The binder covers a largely helical surface of coenzyme F420:L-glutamate ligase from Clostridium. Aliphatic and aromatic side chains form the middle of this patch, with lysines and small polar residues around its edges.

Target sequence: MVNWIVIENTEEVQRISEKVALKLEKIGPVMFSVGRFINKNVRKMLSAYTEICKGMQKEFAGHVAAGKERRDTIFFNAPHLVIAYADTRNMVAHDACITALTHLELAAHSYGIGTCWSGVLGVYSNLTPSFAKELGIPKNNEIVGALMIGYPDVEYRSIPMREKPRVIWK

Starting minibinder, 64 residues: PSKEEKFINALMKFPRKAIDDEEPTPEELEEIKQEIFENLKEVEPNMSDEEAKKFVKEFFALFQ

Backbone model:
Amino acid sequence: MVNWIVIENTEEVQRISEKVALKLEKIGPVMFSVGRFINKNVRKMLSAYTEICKGMQKEFAGHVAAGKERRDTIFFNAPHLVIAYADTRNMVAHDACITALTHLELAAHSYGIGTCWSGVLGVYSNLTPSFAKELGIPKNNEIVGALMIGYPDVEYRSIPMREKPRVIWK
Amino acid sequence: PSKEEKFINALMKFPRKAIDDEEPTPEELEEIKQEIFENLKEVEPNMSDEEAKKFVKEFFALFQ
Repeated sequence: MVNWIVIENTEEVQRISEKVALKLEKIGPVMFSVGRFINKNVRKMLSAYTEICKGMQKEFAGHVAAGKERRDTIFFNAPHLVIAYADTRNMVAHDACITALTHLELAAHSYGIGTCWSGVLGVYSNLTPSFAKELGIPKNNEIVGALMIGYPDVEYRSIPMREKPRVIWK
Repeated sequence: PSKEEKFINALMKFPRKAIDDEEPTPEELEEIKQEIFENLKEVEPNMSDEEAKKFVKEFFALFQ
């Protein structure tokens, strides 16, 4: 069973984007400090996590800087959001959410509607428990994925040649 | 999740509260510290209890 939340109101999407940017501004430097502390104090196994934390801080700083220039790189000024959520312990429902969002993405494109996945909304929701509550998401549930929905800025483009996929026939 | 992911998740519980000016109760704080300690021992099984307690103490000192 897939659970949906649709945020159709463009002003609400914009307001959420601003809240996301503010949260990223606060947590980014903290994540950097945590990463450096881990690097100093844990031998070798977690060095990759230090680099991940540093990379995330850079990404978050990019979103914040863009927002100060009035450029929305969080939702790219998409007018609508579609959110799928599921129980954190139900992997079948989790997979169903991903499948349903993918089907919605493909169906939207057939109607000339632009879509893009938002990973940052999941990060924000984990940092801001009140967000899920305000949306009416039950306890022990999490946002599985979200699509930014809107009309694409249509531009004719050449499609780059791609390498054939690797396929093993049985 | 991996034991490394569990450890990082435990580490981030307090910073997440701190950026929102949320103060955990003394009981909640001890639960967070214990969770960090336990997951640290999982990712670094050769670390002594004394070293792991020092790690936890120094981690929280970052936020004082």

The binder's first helix runs from target Met45 and Leu46, past Ile38 and Met31, to Lys23 and Leu127. The end of its second helix and the following loop meet target Met45 and Val42, while its third helix lies against Val34 and Phe37. All structures and outcomes here come from prediction, not from measurement. Each trial is made on, and compared with, the best design so far, called the template.

The first trial, M12S, is predicted to bind worse. In the template, Met12 extends from the binder's first helix to target Ile27, Met31 and Val34. The variant has no reliably modelled placement, but serine is probably too short and polar to cover these hydrophobic residues. The starting design remains the template.

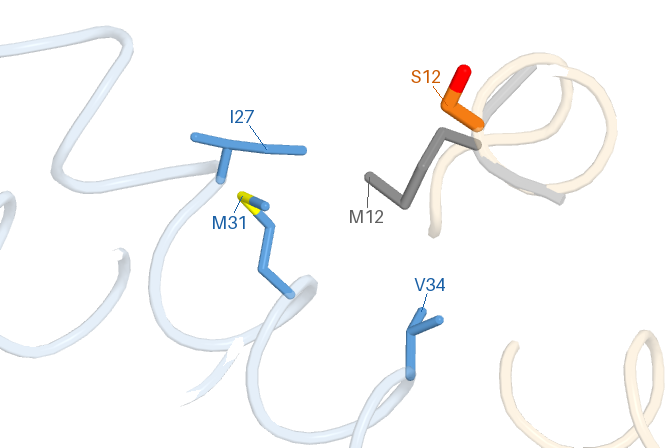
M12S, overlaid on the earlier design's pose, with the old side chain in gray, the new one in orange and target Ile27, Met31 and Val34 in blue. The close-ups each come from a single predicted structure, whose polar contacts are dashed; the discussion ignores those that don't recur across predictions.

With F59Q, predicted affinity decreases. Binder Phe59, on the third helix, rests against target Val34 and Phe37. Glutamine would bring an amide to nonpolar side chains that cannot hydrogen-bond with it. This may explain the loss, although the variant's binding mode is uncertain. Phe59 stays.

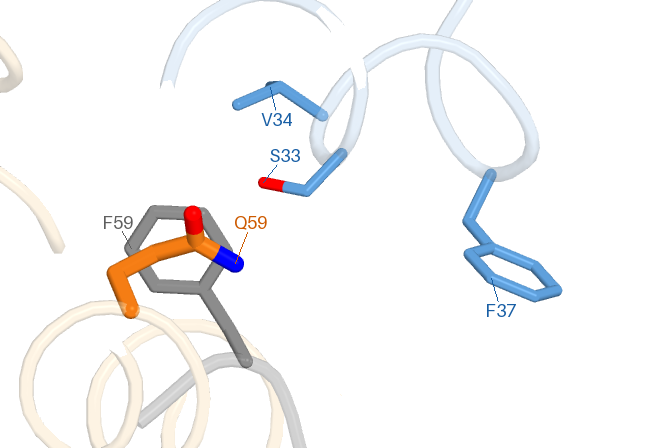
F59Q beside target Ser33, Val34 and Phe37.

F59I, at the same position, is also predicted to bind worse and is set aside. Isoleucine is hydrophobic, but lacks the reach and flat face of the ring that meets target Val34 and Phe37. Its contacts cannot be assigned with confidence. Taken with the glutamine result, this suggests that the site prefers an aromatic ring.

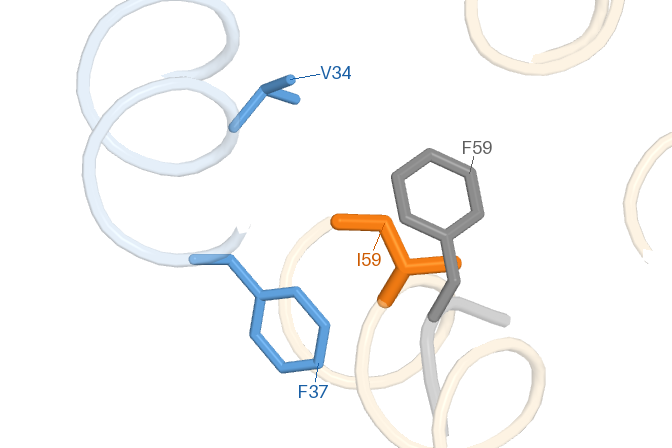
F59I with target Val34 and Phe37.

The pair E58L/F63M lowers predicted affinity. On the template's third helix, Glu58 lies against target Phe37, and Phe63 only grazes Val30 and Val34. The substitutions remove a charge and an aromatic ring together, and no dependable complex emerges, so the loss cannot be traced to either one. Neither is kept.

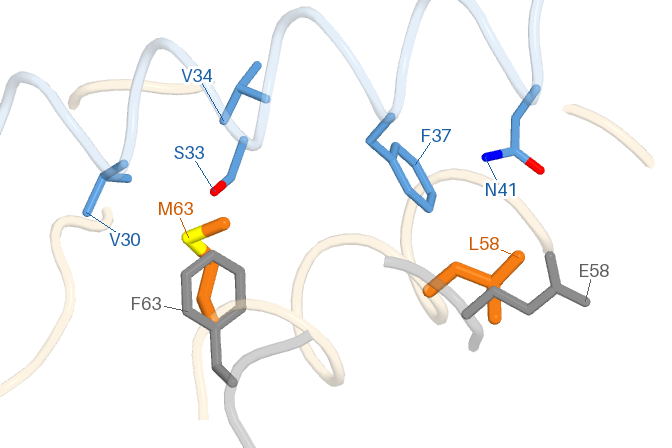
E58L/F63M near target Val30, Ser33, Val34, Phe37 and Asn41.

M12L/E44F leaves predicted affinity about the same. Binder Leu12 keeps the contact with target Met31 but gives up those that methionine makes with Ile27 and Val34. In the binder's loop, Phe44 touches target Arg43 as well as Val42, the partner of the original glutamate. Elsewhere, binder Arg16 gains a hydrogen bond to target Asn126. Gains and losses may cancel, or each may matter little. The template is unchanged.

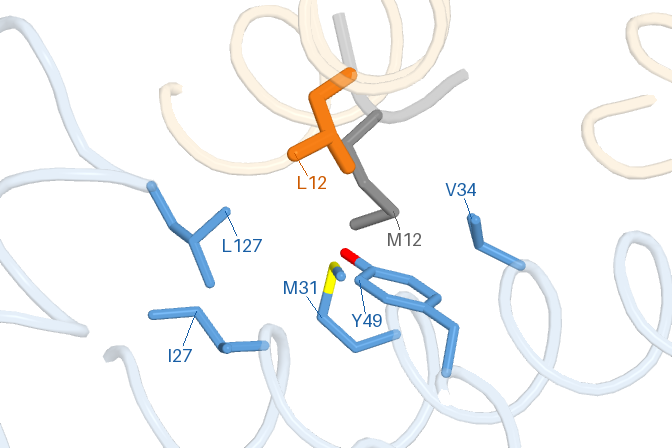
M12L among target Ile27, Met31, Val34, Tyr49 and Leu127.

The M12G/E44Q variant is predicted to bind worse and is discarded. Glycine removes the side chain that covers target Ile27, Met31 and Val34, and it tends to destabilize helices. Glutamine neutralizes the binder's loop residue beside target Val42. The earlier serine result makes position 12 the likelier cause, but the substitutions are not separated here and the variant cannot be placed reliably.

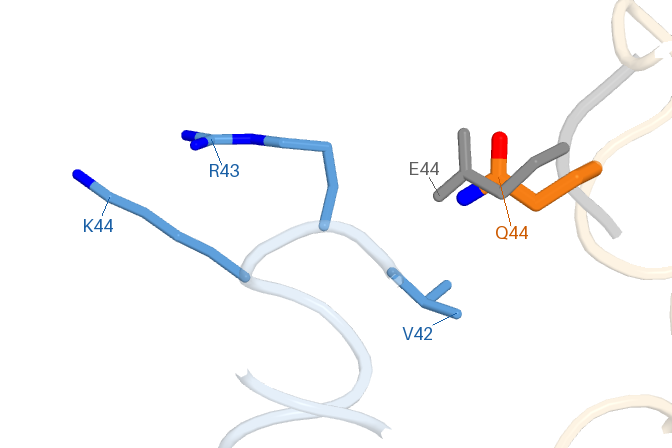
E44Q next to target Val42, Arg43 and Lys44.

Predicted affinity increases with F59Y. Binder Tyr59 sits against target Val34 and Phe37, as phenylalanine does, and Val34 gains a contact with binder Phe63 while losing one with Met12. Tyrosine preserves the ring that glutamine and isoleucine lack. No hydrogen bond from its hydroxyl to the target is seen, so the benefit may come from a small shift in packing. This variant becomes the template.

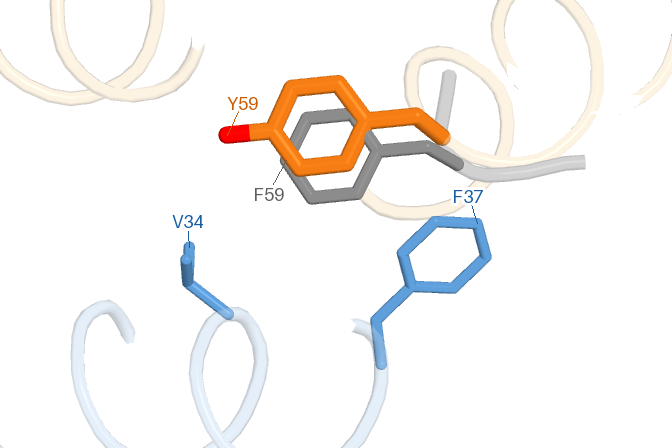
F59Y alongside target Val34 and Phe37.

I19P is predicted to bind far worse. Near the end of the binder's first helix, Ile19 contacts target Lys23, Ile27 and Val30, and its backbone hydrogen-bonds to Lys23. Proline offers less hydrophobic reach and can distort a helix, so it plausibly disturbs both kinds of interaction. No trustworthy structure of the complex is available to confirm this. Ile19 is retained.

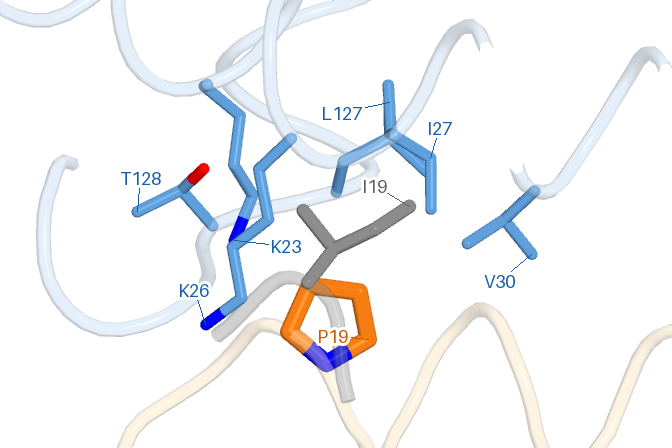
I19P surrounded by target Lys23, Lys26, Ile27, Val30, Leu127 and Thr128.

D21W brings a large decrease in predicted affinity. Binder Asp21, in the loop after the first helix, forms salt bridges with target Lys23 and Lys26. Tryptophan is bulky and uncharged, and the variant has no well-defined position on the target. Loss of charge pairing at this positive edge is the likely reason, and the template keeps its aspartate.

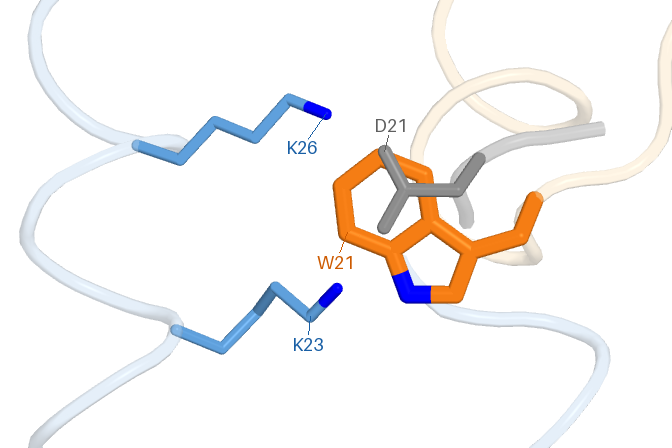
D21W, overlaid on the earlier design's pose, with target Lys23 and Lys26.

The P1M/P15A variant is predicted to bind better. Binder residue 1 has no consistent target contact as either proline or methionine. Pro15 brushes target Val30 and Val34, and Ala15 brushes only Val34. Binder Ile19 now reaches target Leu127, while Phe63 loses its contact with Val34. These small changes do not clearly explain the gain. Replacing a proline within the first helix may steady it, though that substitution is not tested alone. Both are carried forward.

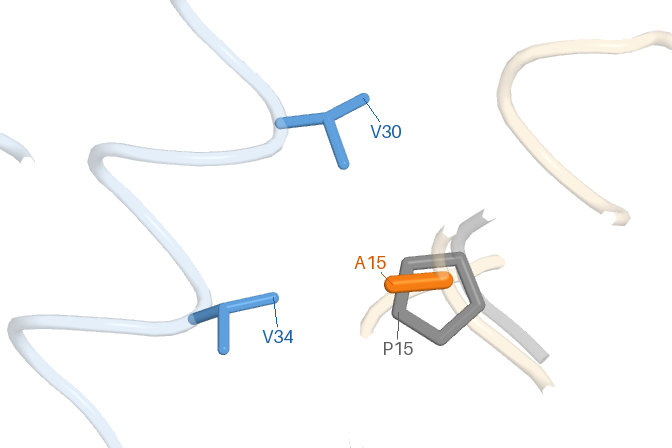
P15A opposite target Val30 and Val34.

With D20Y/L62N, predicted affinity decreases sharply. The template's Asp20 lies against target Thr128, Pro129 and Ser130, hydrogen-bonding to both the backbone and side chain of Ser130. Tyr20 instead touches Lys23 and Thr128 and hydrogen-bonds to the latter. At binder position 62, asparagine trades leucine's packing against target Phe37 for a hydrogen bond to Ser33.

Binder Leu11 gains target Val34, but Arg16 leaves target Pro129, and target Lys23 loses its hydrogen bond to Ile19 and its salt bridge to Asp21. The new interactions apparently cannot replace the old network, although either substitution could be responsible. Both are dropped.

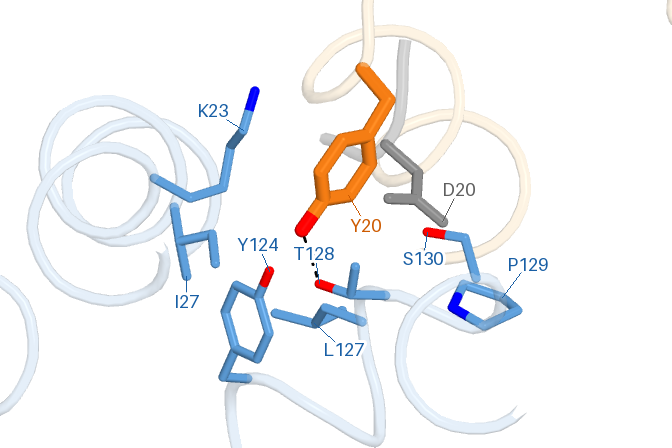
D20Y with target Lys23, Ile27, Tyr124 and Leu127 through Ser130.

E44N is predicted to bind worse. In the current template, Glu44 rests on target Val42 and hydrogen-bonds to the backbone of Arg43, whereas Asn44 makes no persistent contact. The shorter side chain probably fails to span the gap between the two loops, which both glutamate and phenylalanine can cross. Glu44 stays.

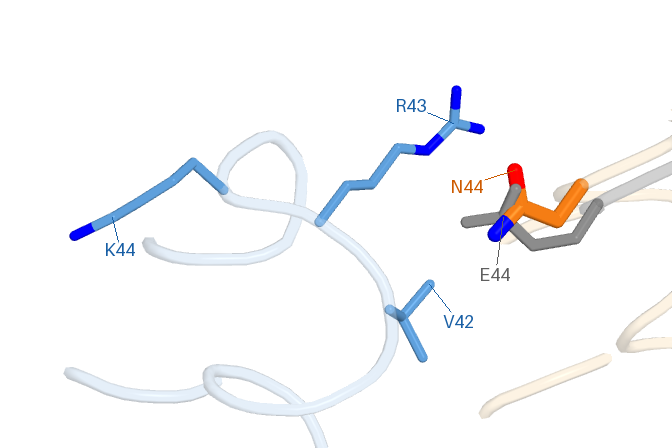
E44N facing target Val42, Arg43 and Lys44.

I8W/M12I increases predicted affinity. On the binder's first helix, Ile8 contacts target Met45 and Tyr49, while Trp8 contacts Tyr49 and Cys53. Binder Ile12 keeps methionine's contact with target Met31 and adds Leu127. On the third helix, Phe55 gains target Ile38 and Phe63 regains Val34. The broad indole may fill the space beside Tyr49 more fully while position 12 stays hydrophobic, but the gain belongs to the pair. Both enter the template.

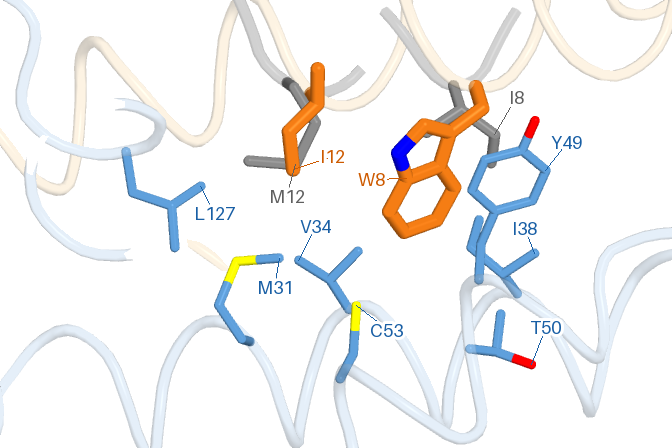
I8W/M12I among target Met31, Val34, Ile38, Tyr49, Thr50, Cys53 and Leu127.

Predicted affinity is essentially unchanged by E4W. Binder Glu4, early in the first helix, already lies against target Met45 and Leu46, and Trp4 keeps these partners and adds Val42. Binder Trp8 gains target Leu46, but a salt bridge between binder Glu44 and target Arg43 disappears. Extra hydrophobic bulk at this end seems to offer no net advantage, and the substitution is not adopted.

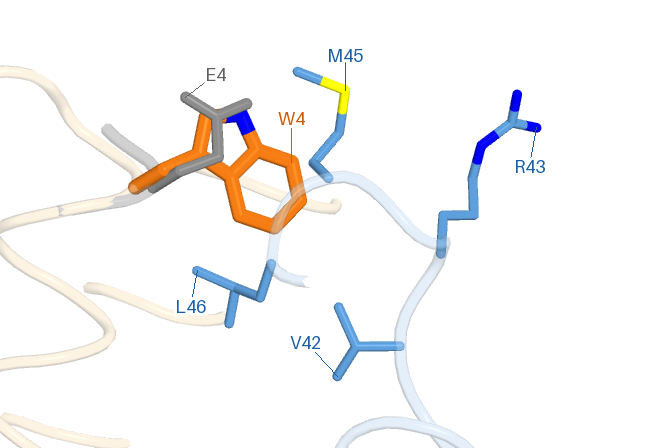
E4W near target Val42, Arg43, Met45 and Leu46.

F55V is predicted to bind better. On the binder's third helix, Phe55 touches target Phe37, Ile38, Asn41 and Val42, of which valine retains only Phe37 and Asn41. Binder Trp8, Leu11 and Glu58, however, gain contacts with target Ile38, Phe37 and Lys40, respectively. Binder Ile12 loses target Leu127, and Glu44 loses its hydrogen bond and salt bridge to target Arg43. The smaller residue may let its neighbours settle more closely around Phe37 and Ile38, outweighing these losses. Val55 joins the template.

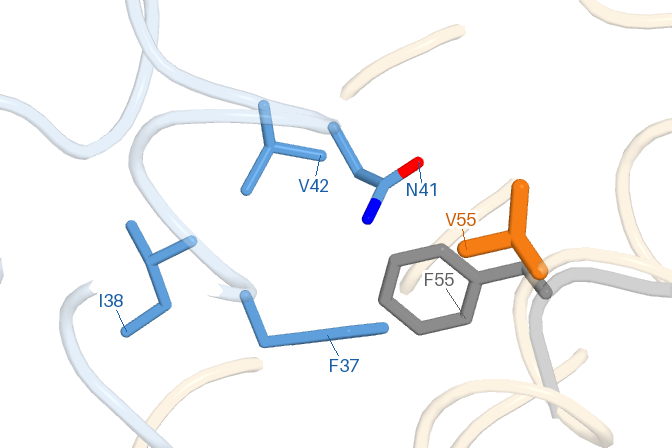
F55V beside target Phe37, Ile38, Asn41 and Val42.

The F7Q/L62P variant is predicted to bind far worse. In the template, Phe7 covers target Val42 and Leu46, and Leu62 meets target Ser33 and Phe37. Glutamine would put a polar group on a hydrophobic patch, and proline could disrupt the end of the third helix. The modelled complex is too uncertain to distinguish these effects, and neither substitution is kept.

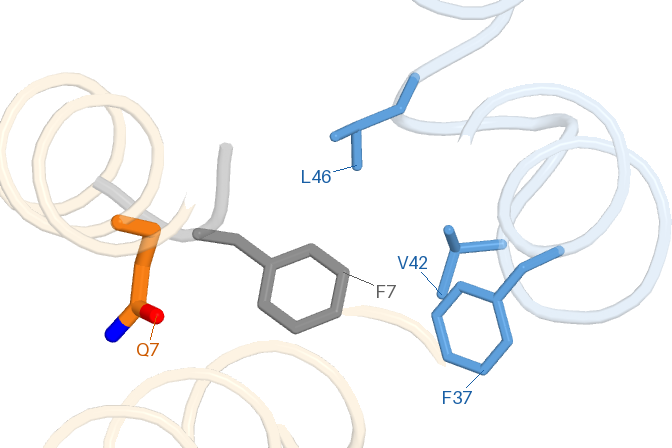
F7Q, overlaid on the earlier design's pose, with target Phe37, Val42 and Leu46.

The best design overall carries P1M/I8W/M12I/P15A/F55V/F59Y. It is predicted to bind far better than the starting design, and its interface is modelled with confidence.

Final sequence: MSKEEKFWNALIKFARKAIDDEEPTPEELEEIKQEIFENLKEVEPNMSDEEAKKVVKEYFALFQ

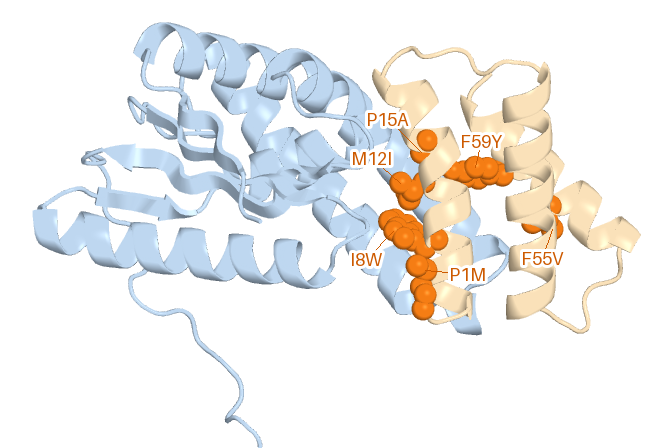
The whole final complex, with the target in pale blue, the binder in pale orange and side chains that differ from the start as orange spheres.

Against this target, the predictions favor a continuous hydrophobic face along the binder's first helix. Binder Phe7 covers target Val42 and Leu46, Trp8 lies among Met31, Ile38, Tyr49 and Cys53, and Leu11 meets Phe37 and Ile38. Position 12 suits a sizeable nonpolar residue against target Met31, and Ile19 extends the face to target Ile27, Val30 and Leu127. On the third helix, the favored arrangement around target Phe37 is an aromatic ring at 59, preferably tyrosine, flanked by a compact valine at 55 and leucine at 62.

At the rim, the predictions favor matched polar groups: binder Asp21 with target Lys23 and Lys26, Asp20 with Ser130, Arg16 with Asn126, and Glu58 with Lys40. Of these, only Asp21 is tested alone. Binder position 44 appears to need enough length to reach target Val42. The changes to avoid are prolines introduced into the contacting helices, very small or polar residues on the hydrophobic face, and bulky aromatics in place of the aspartates at 20 and 21. Added size does not by itself improve predicted affinity, and seems useful only where the target has room for it.